Side-chain substitutions in a minibinder against anaerobic nitrite reductase Hb1

The target was anaerobic nitrite reductase Hb1 from Mesangiospermae, with the sequence: MEGKGFTEEQEALVVKSWNEMKKNSQELGLKFFKKILEIAPAAQQLFSFLKDSTVPLEENPKLKPHAMAVFVMTCESAVQLRKAGKVTVRESNLKRLGATHFKAGVAAEHFEVTKLALLETIKEAVPEMWSPAMKNAWEEAHDQLAEAIKSEMKPSD

The starting minibinder had the sequence: MKVVEDLLAWIDRQLANPKLSGGQRRELRSFATDFRRILRRYDDVFARAARPGLSRRDEEQIDRDFFATTEDFMDVLLAFNDAVDRLPQ

Folding the sequences together gives this model.
Amino acid sequence: MEGKGFTEEQEALVVKSWNEMKKNSQELGLKFFKKILEIAPAAQQLFSFLKDSTVPLEENPKLKPHAMAVFVMTCESAVQLRKAGKVTVRESNLKRLGATHFKAGVAAEHFEVTKLALLETIKEAVPEMWSPAMKNAWEEAHDQLAEAIKSEMKPSD
Amino acid sequence: MKVVEDLLAWIDRQLANPKLSGGQRRELRSFATDFRRILRRYDDVFARAARPGLSRRDEEQIDRDFFATTEDFMDVLLAFNDAVDRLPQ
Repeated sequence: MEGKGFTEEQEALVVKSWNEMKKNSQELGLKFFKKILEIAPAAQQLFSFLKDSTVPLEENPKLKPHAMAVFVMTCESAVQLRKAGKVTVRESNLKRLGATHFKAGVAAEHFEVTKLALLETIKEAVPEMWSPAMKNAWEEAHDQLAEAIKSEMKPSD
Repeated sequence: MKVVEDLLAWIDRQLANPKLSGGQRRELRSFATDFRRILRRYDDVFARAARPGLSRRDEEQIDRDFFATTEDFMDVLLAFNDAVDRLPQ
């Protein structure tokens, strides 16, 4: 994986679509998380704040803020890839995300679920901009972030 | 920003629980302080983004601030989730 980031066209598509979506990040983040659980209901057990919950998903006080933060981090990292040519998530956050995913037992198939959920969320949010080129741009953004997280998924310490 | 406001409200409700230790109360109040700071930062980012006539440099700075705020929010959220997992039921 060379990690070069996006083509100039991909950068423009990601930047423009994110500019349209970012003011709705709270609702789009929730939609994103709901799609993850629709695709893979067992994934609920991978989230510590959800795994033993008996309340409806939308009533969980941790869900919306967590979902928004993950969605924004994913989307903003794609924008910042244009400027740096690499994933720019802070090292301490990336290590914590990696450790959390390792502890939860996340596998490669779970990253594919989040990718599908992300793409569906964006398609529904900005349908007039959706195209194969836009899909590919957002896939690359997700894959680079996922690889950065995977590189930190190690047995501890 | 409503998601952060709801988190603060949730913490306020937990602080009414007489079973919390003094250390747990102090820890929750510390998280509330952090979330209030983050809320003010988000409010600033969105207020700046709503202004007309933004230059490209303004938009880029707003995006950087949004990203930095969200990174800080994620840091606090991860620590908060760990602390909440240790609370008495």

All structures and changes in binding described here were computed from models of the interface, and none was measured.

The first design changed Asp75 to His in the binder's third helix, where the aspartate formed a salt bridge with target Arg96. The substitution was predicted to diminish binding, and the starting sequence remained the baseline. Histidine still lay against Arg96 and hydrogen-bonded to it, but a largely neutral ring was probably a poorer partner for arginine than a carboxylate.

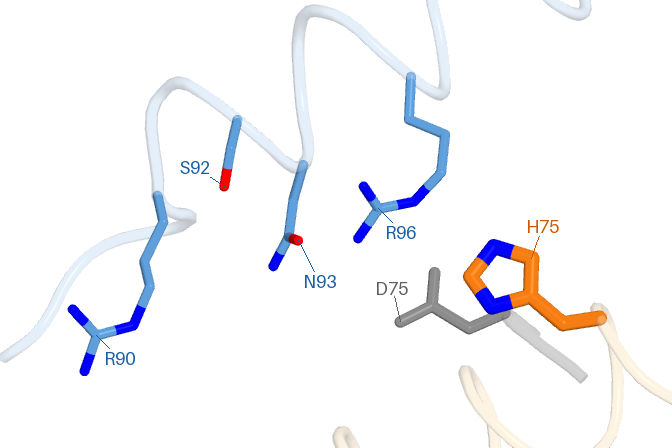
Asp75 to His, with the old side chain in gray, the new one in orange, and target Arg90, Ser92, Asn93 and Arg96 in blue. Here and below, any dashes link polar atoms that lie close in one sampled model; only those that persist from model to model count as bonds in the text.

The second design combined Glu60 to Asp with Phe67 to Leu, both in the third helix. Glu60 only grazed target Lys83, while Phe67 rested on target Met73, Glu76 and Val89. Together the substitutions were expected to help, and both entered the baseline. Asp60 formed a salt bridge with Lys83, and Leu67 kept the contacts with Met73 and Glu76. Either the new charge pair or an easier fit for leucine could have been responsible.

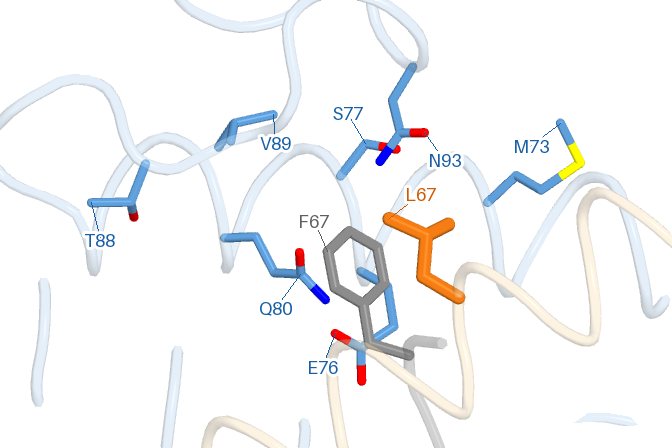
Phe67 to Leu, shown with target residues including Met73, Glu76, Thr88 and Val89.

Changing Phe66 to Ala removed a third-helix ring that lay against target Lys22 and Val72. This was predicted to diminish binding sharply, so phenylalanine stayed. Alanine made no lasting contact with the target, and the backbone hydrogen bond between binder Lys2 and target Gln26 also disappeared. The ring's bulk may therefore have helped to seat the whole binder.

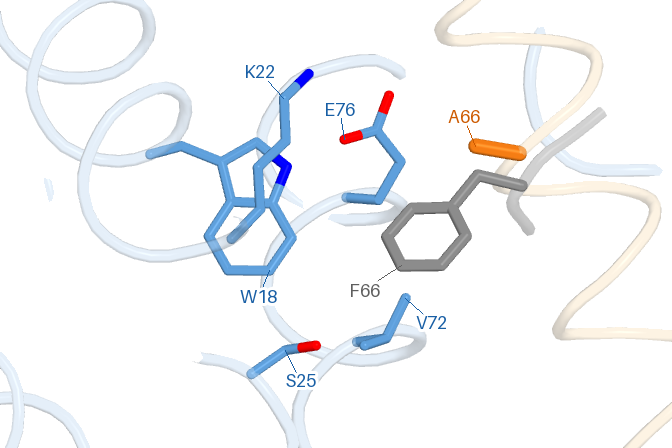
Phe66 to Ala, with target Trp18, Lys22, Ser25, Val72 and Glu76.

The next design changed Asp75 to Tyr, again replacing the salt-bridge partner of target Arg96. It was expected to hurt and was set aside. Tyrosine leaned on Arg96 and hydrogen-bonded to target Thr100. As with histidine, neutral contacts apparently could not make up for the lost negative charge.

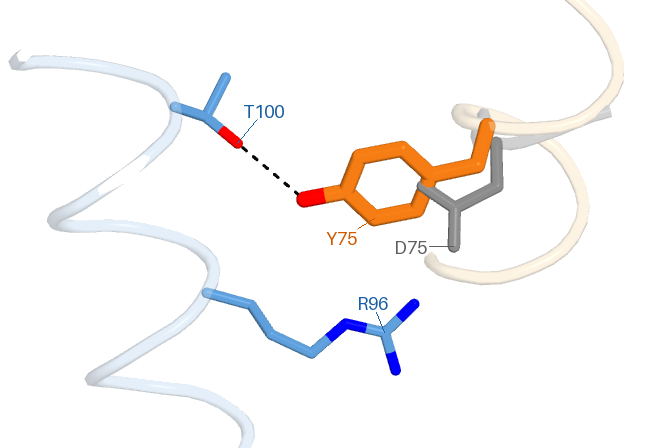
Asp75 to Tyr, beside target Arg96 and Thr100.

Asp63 to His altered a third-helix residue in mixed surroundings. The aspartate formed salt bridges with target Lys22 and Lys83 and a backbone hydrogen bond with target Gln80, but it also pressed against the like-charged target Glu76. The substitution was predicted to boost binding and was carried forward. His63 kept the backbone bond, hydrogen-bonded to target Asn19 and Glu76, and packed against Glu76 and Val79, while binder Phe66 gained contact with target Trp18. Turning a repulsion into a hydrogen bond, with added packing, probably outweighed the lost salt bridges.

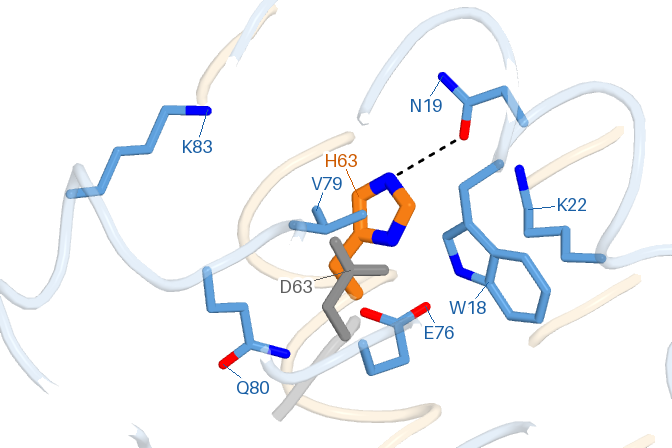
Asp63 to His, among target residues including Asn19, Lys22, Glu76, Val79 and Lys83.

Phe66 to Tyr was then paired with Ala68 to Glu on the same helix. Phe66 contacted target Trp18, Lys22, Val72 and Glu76, whereas Ala68 hardly reached target Arg90. Predicted binding was essentially unchanged, and neither substitution was retained. Tyr66 preserved the ring's contacts and added a hydrogen bond to target Ser25, while Glu68 stayed at the fringe of Arg90. The new bond may only have repaid the cost of taking the hydroxyl out of water, although opposing effects of the two substitutions could not be excluded.

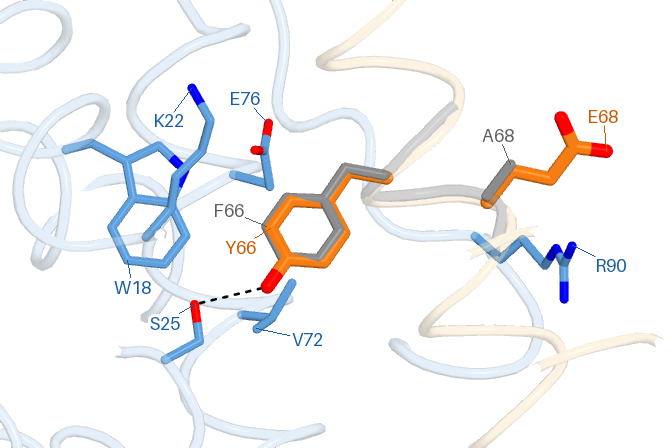
Phe66 to Tyr and Ala68 to Glu, with target Trp18, Lys22, Ser25, Val72, Glu76 and Arg90.

Asp60 to Tyr replaced the residue that now lay against target Lys83 and formed a salt bridge with it. This design was expected to help, and it became the baseline. Tyr60 packed against both Gln80 and Lys83 of the target. Those side chains have nonpolar stems, and covering them with a ring was plausibly worth more than a charge pair competing with water.

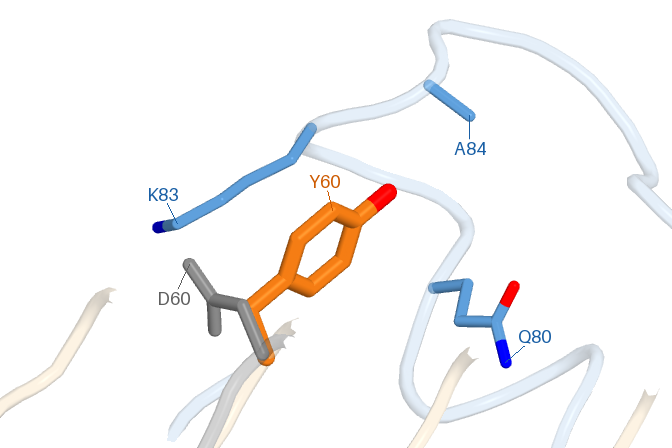
Asp60 to Tyr, alongside target Gln80, Lys83 and Ala84.

Toward the other end of the third helix, Asn81 to Glu changed a residue resting on target Lys62. The substitution was expected neither to help nor to hurt, and asparagine was kept. Glu81 still touched Lys62 and added packing and a hydrogen bond with target His66. Elsewhere, binder His63 gained contact with target Lys22, but binder Met74 lost its contacts with target His66 and Ala69, so gains and losses may have cancelled.

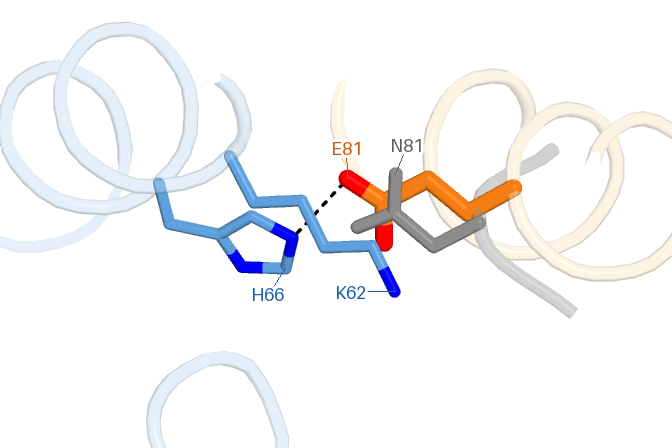
Asn81 to Glu, with target Lys62 and His66.

Another design changed Arg64 to Leu, at a third-helix position that only brushed target Gln80. Predicted binding stayed about level, leaving the baseline as it was. Leucine did settle against Gln80, but this apparently peripheral contact seemed to add little.

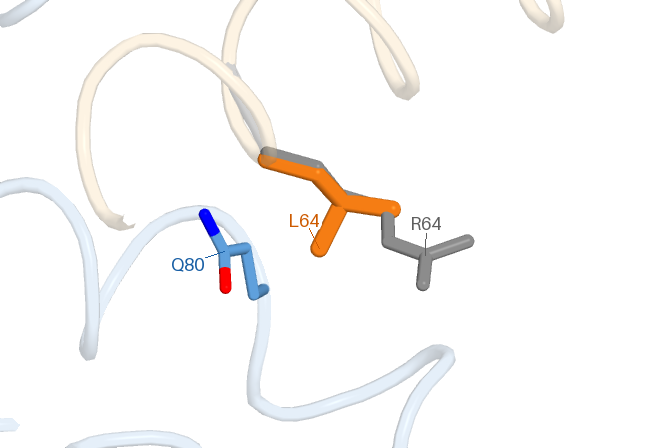
Arg64 to Leu, next to target Gln80.

Met74 to Arg placed a charge in the middle of the third helix, where methionine packed against target His66 and Ala69. It was predicted to diminish binding greatly and was not adopted. The binder could not be placed reliably on the target, so no new contacts could be assigned. One likely explanation was that a site suited to a flexible nonpolar chain could not accommodate a large charged group.

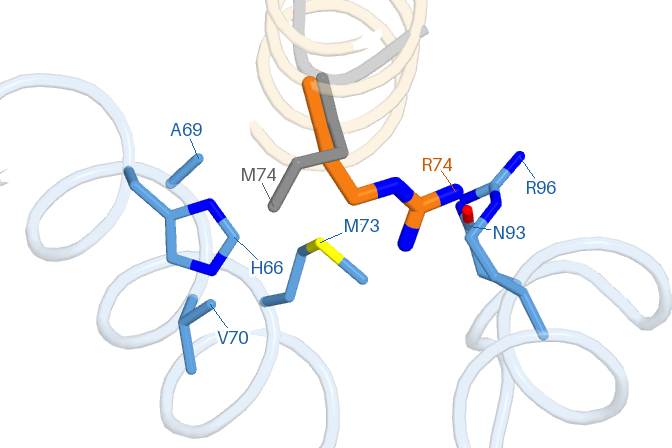
Met74 to Arg, laid onto the earlier design's pose, with target residues including His66, Ala69, Val70 and Met73.

One helical turn away, Glu71 to Tyr replaced a residue that packed against target Met73 and Arg90. The glutamate also formed a salt bridge with Arg90 and hydrogen bonds to its backbone and to target Asn93. The change was expected to hurt, and Glu71 remained. Tyrosine lay against target Met73, Asn93 and Leu97 without those polar bonds, and binder Asp72 lost its own salt bridge to Arg90. Other contacts came and went, but disruption of the network around Arg90 was the most plausible cause.

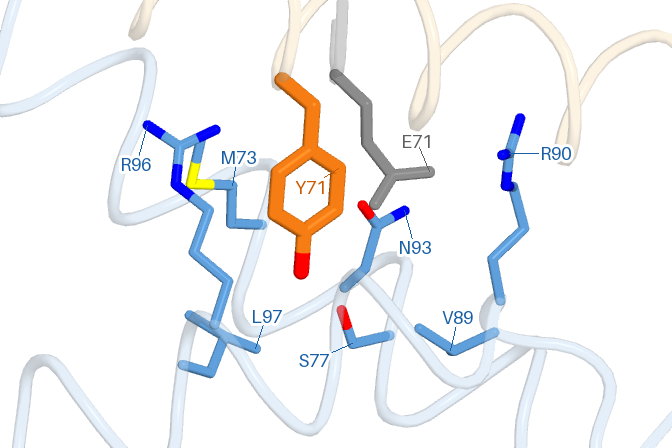
Glu71 to Tyr, among target residues including Met73, Arg90, Asn93 and Leu97.

In the first helix, Val3 to Ser altered a residue that nestled against target Gln26, Lys64 and Pro65 and made a backbone hydrogen bond to Gln26. This was expected to hurt considerably, so valine was retained. Serine kept the backbone bond, added a hydrogen bond to Gln26 and still touched Pro65, but it no longer reached Lys64. Binder Leu7 and Phe73 gained contacts, while the distant Tyr60 and His63 lost theirs with target Gln80. Valine's branched, nonpolar shape probably steadied the binder in a way that a small polar group could not.

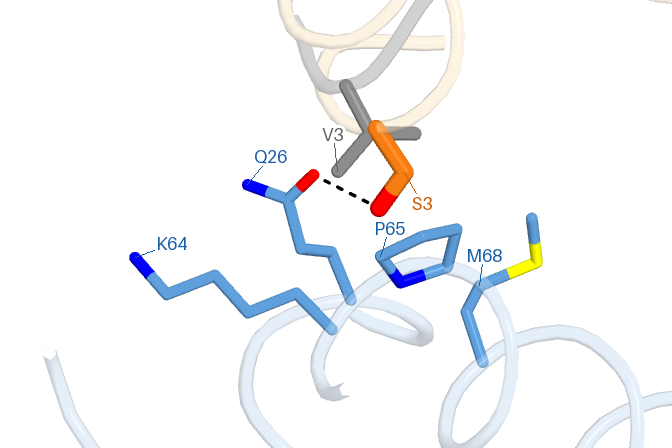
Val3 to Ser, with target Gln26, Lys64, Pro65 and Met68.

A further design combined Phe66 to Tyr with Asn81 to Phe. In the baseline, Phe66 sat among target Trp18, Lys22, Val72 and Glu76, and Asn81 touched target Lys62. The pair was predicted to diminish binding markedly and was discarded. The binder adopted a different pose, in which Tyr66 exchanged its packing for a hydrogen bond to Glu76 and Phe81 lay against target His66. Because Tyr66 had been tolerated earlier, the bulky Phe81 or the combination was the likelier cause, although Phe81 was never examined alone.

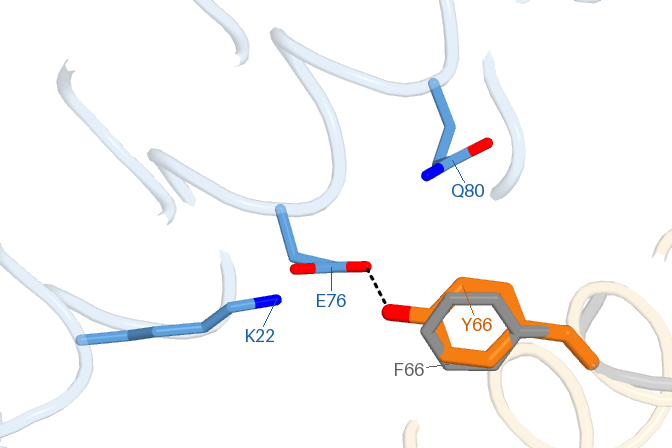
Phe66 to Tyr, with the old binder laid onto the new pose beside target Lys22, Glu76 and Gln80.

Leu78 to Arg changed a third-helix residue that rested against target Arg96. The substitution was expected to hurt substantially, and the baseline stood. Arg78 scarcely reached target Thr100 and no longer packed against Arg96. Binder Leu67 and Thr70 gained contacts, but Phe46 lost target Lys22, Tyr60 lost target Gln80 and Lys83, and binder Arg64 came close to the like-charged target Arg90. Repulsion between Arg78 and Arg96 may have unsettled the wider interface.

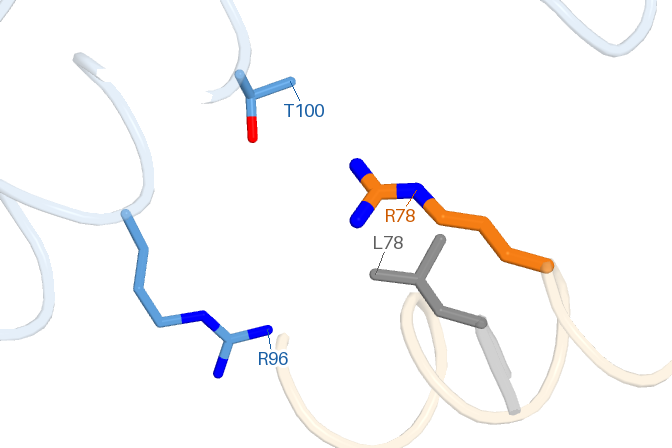
Leu78 to Arg, near target Arg96 and Thr100.

His63 to Tyr enlarged a binder residue that hydrogen-bonded to target Asn19 and Glu76, packed against Glu76 and Val79, and shared a backbone hydrogen bond with target Gln80. The design was predicted to diminish binding severely, and histidine was kept. No dependable model of the complex emerged, so contacts could not explain the result. Tyrosine may have been too long for the site and unable to reproduce the hydrogen bonds of the histidine ring.

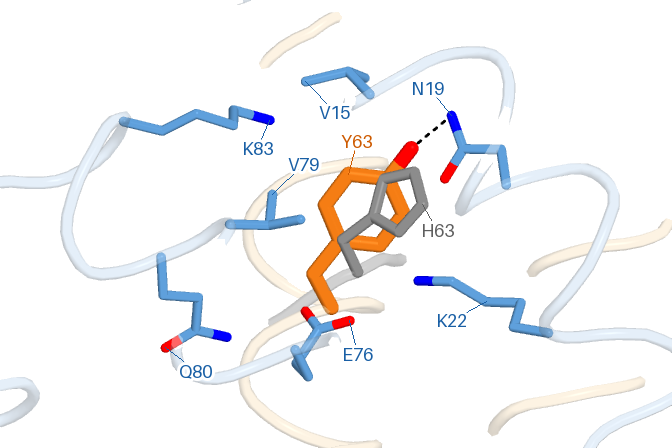
His63 to Tyr, with target residues including Asn19, Glu76, Val79 and Gln80.

The best design overall carried Glu60 to Tyr, Asp63 to His and Phe67 to Leu. Together these were predicted to boost binding greatly over the start, and the interface was modelled with confidence. Its sequence was: MKVVEDLLAWIDRQLANPKLSGGQRRELRSFATDFRRILRRYDDVFARAARPGLSRRDEYQIHRDFLATTEDFMDVLLAFNDAVDRLPQ

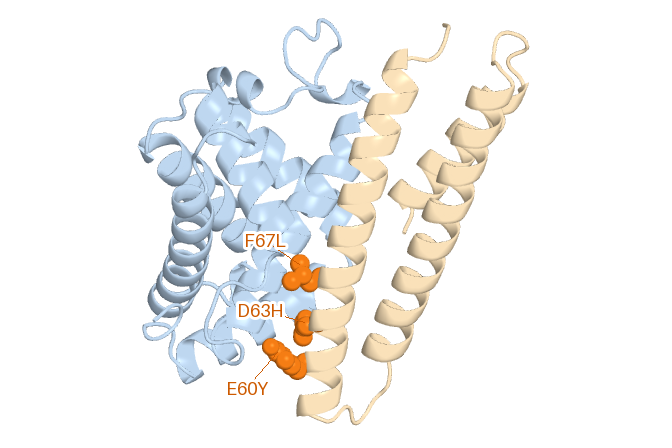
The whole final complex, with the target in pale blue, the binder in pale orange and the side chains that differ from the start as orange spheres.

The predictions favored an interface carried by the binder's third helix and steadied by the start of its first. They preferred nonpolar side chains at several anchors: Val3 against target Gln26, Lys64 and Pro65, an aromatic ring at position 66 against target Trp18, Lys22 and Val72, Met74 against target His66 and Ala69, and Leu78 against target Arg96. Binder Leu67, Thr70, Phe73 and Leu77 filled out this face, although their individual contributions were not isolated. Near the start of the third helix, the preferred residues were tyrosine at position 60, covering target Gln80 and Lys83, and a compact hydrogen-bonding histidine at position 63, facing target Asn19 and Glu76. Acidic side chains were favored at positions 71 and 75, opposite target Arg90 and Arg96, and in the final model both paired with Arg90.

The predictions disfavored shrinking the anchors at positions 3 and 66, placing arginine at 74 or 78, and exchanging the acids at 71 or 75 for neutral rings. They also weighed against aspartate or tyrosine at 63, and against Phe81 together with Tyr66. Extra contacts at positions 64 and 81 brought no predicted gain, and an added hydrogen bond was not enough where a substitution gave up well-placed packing.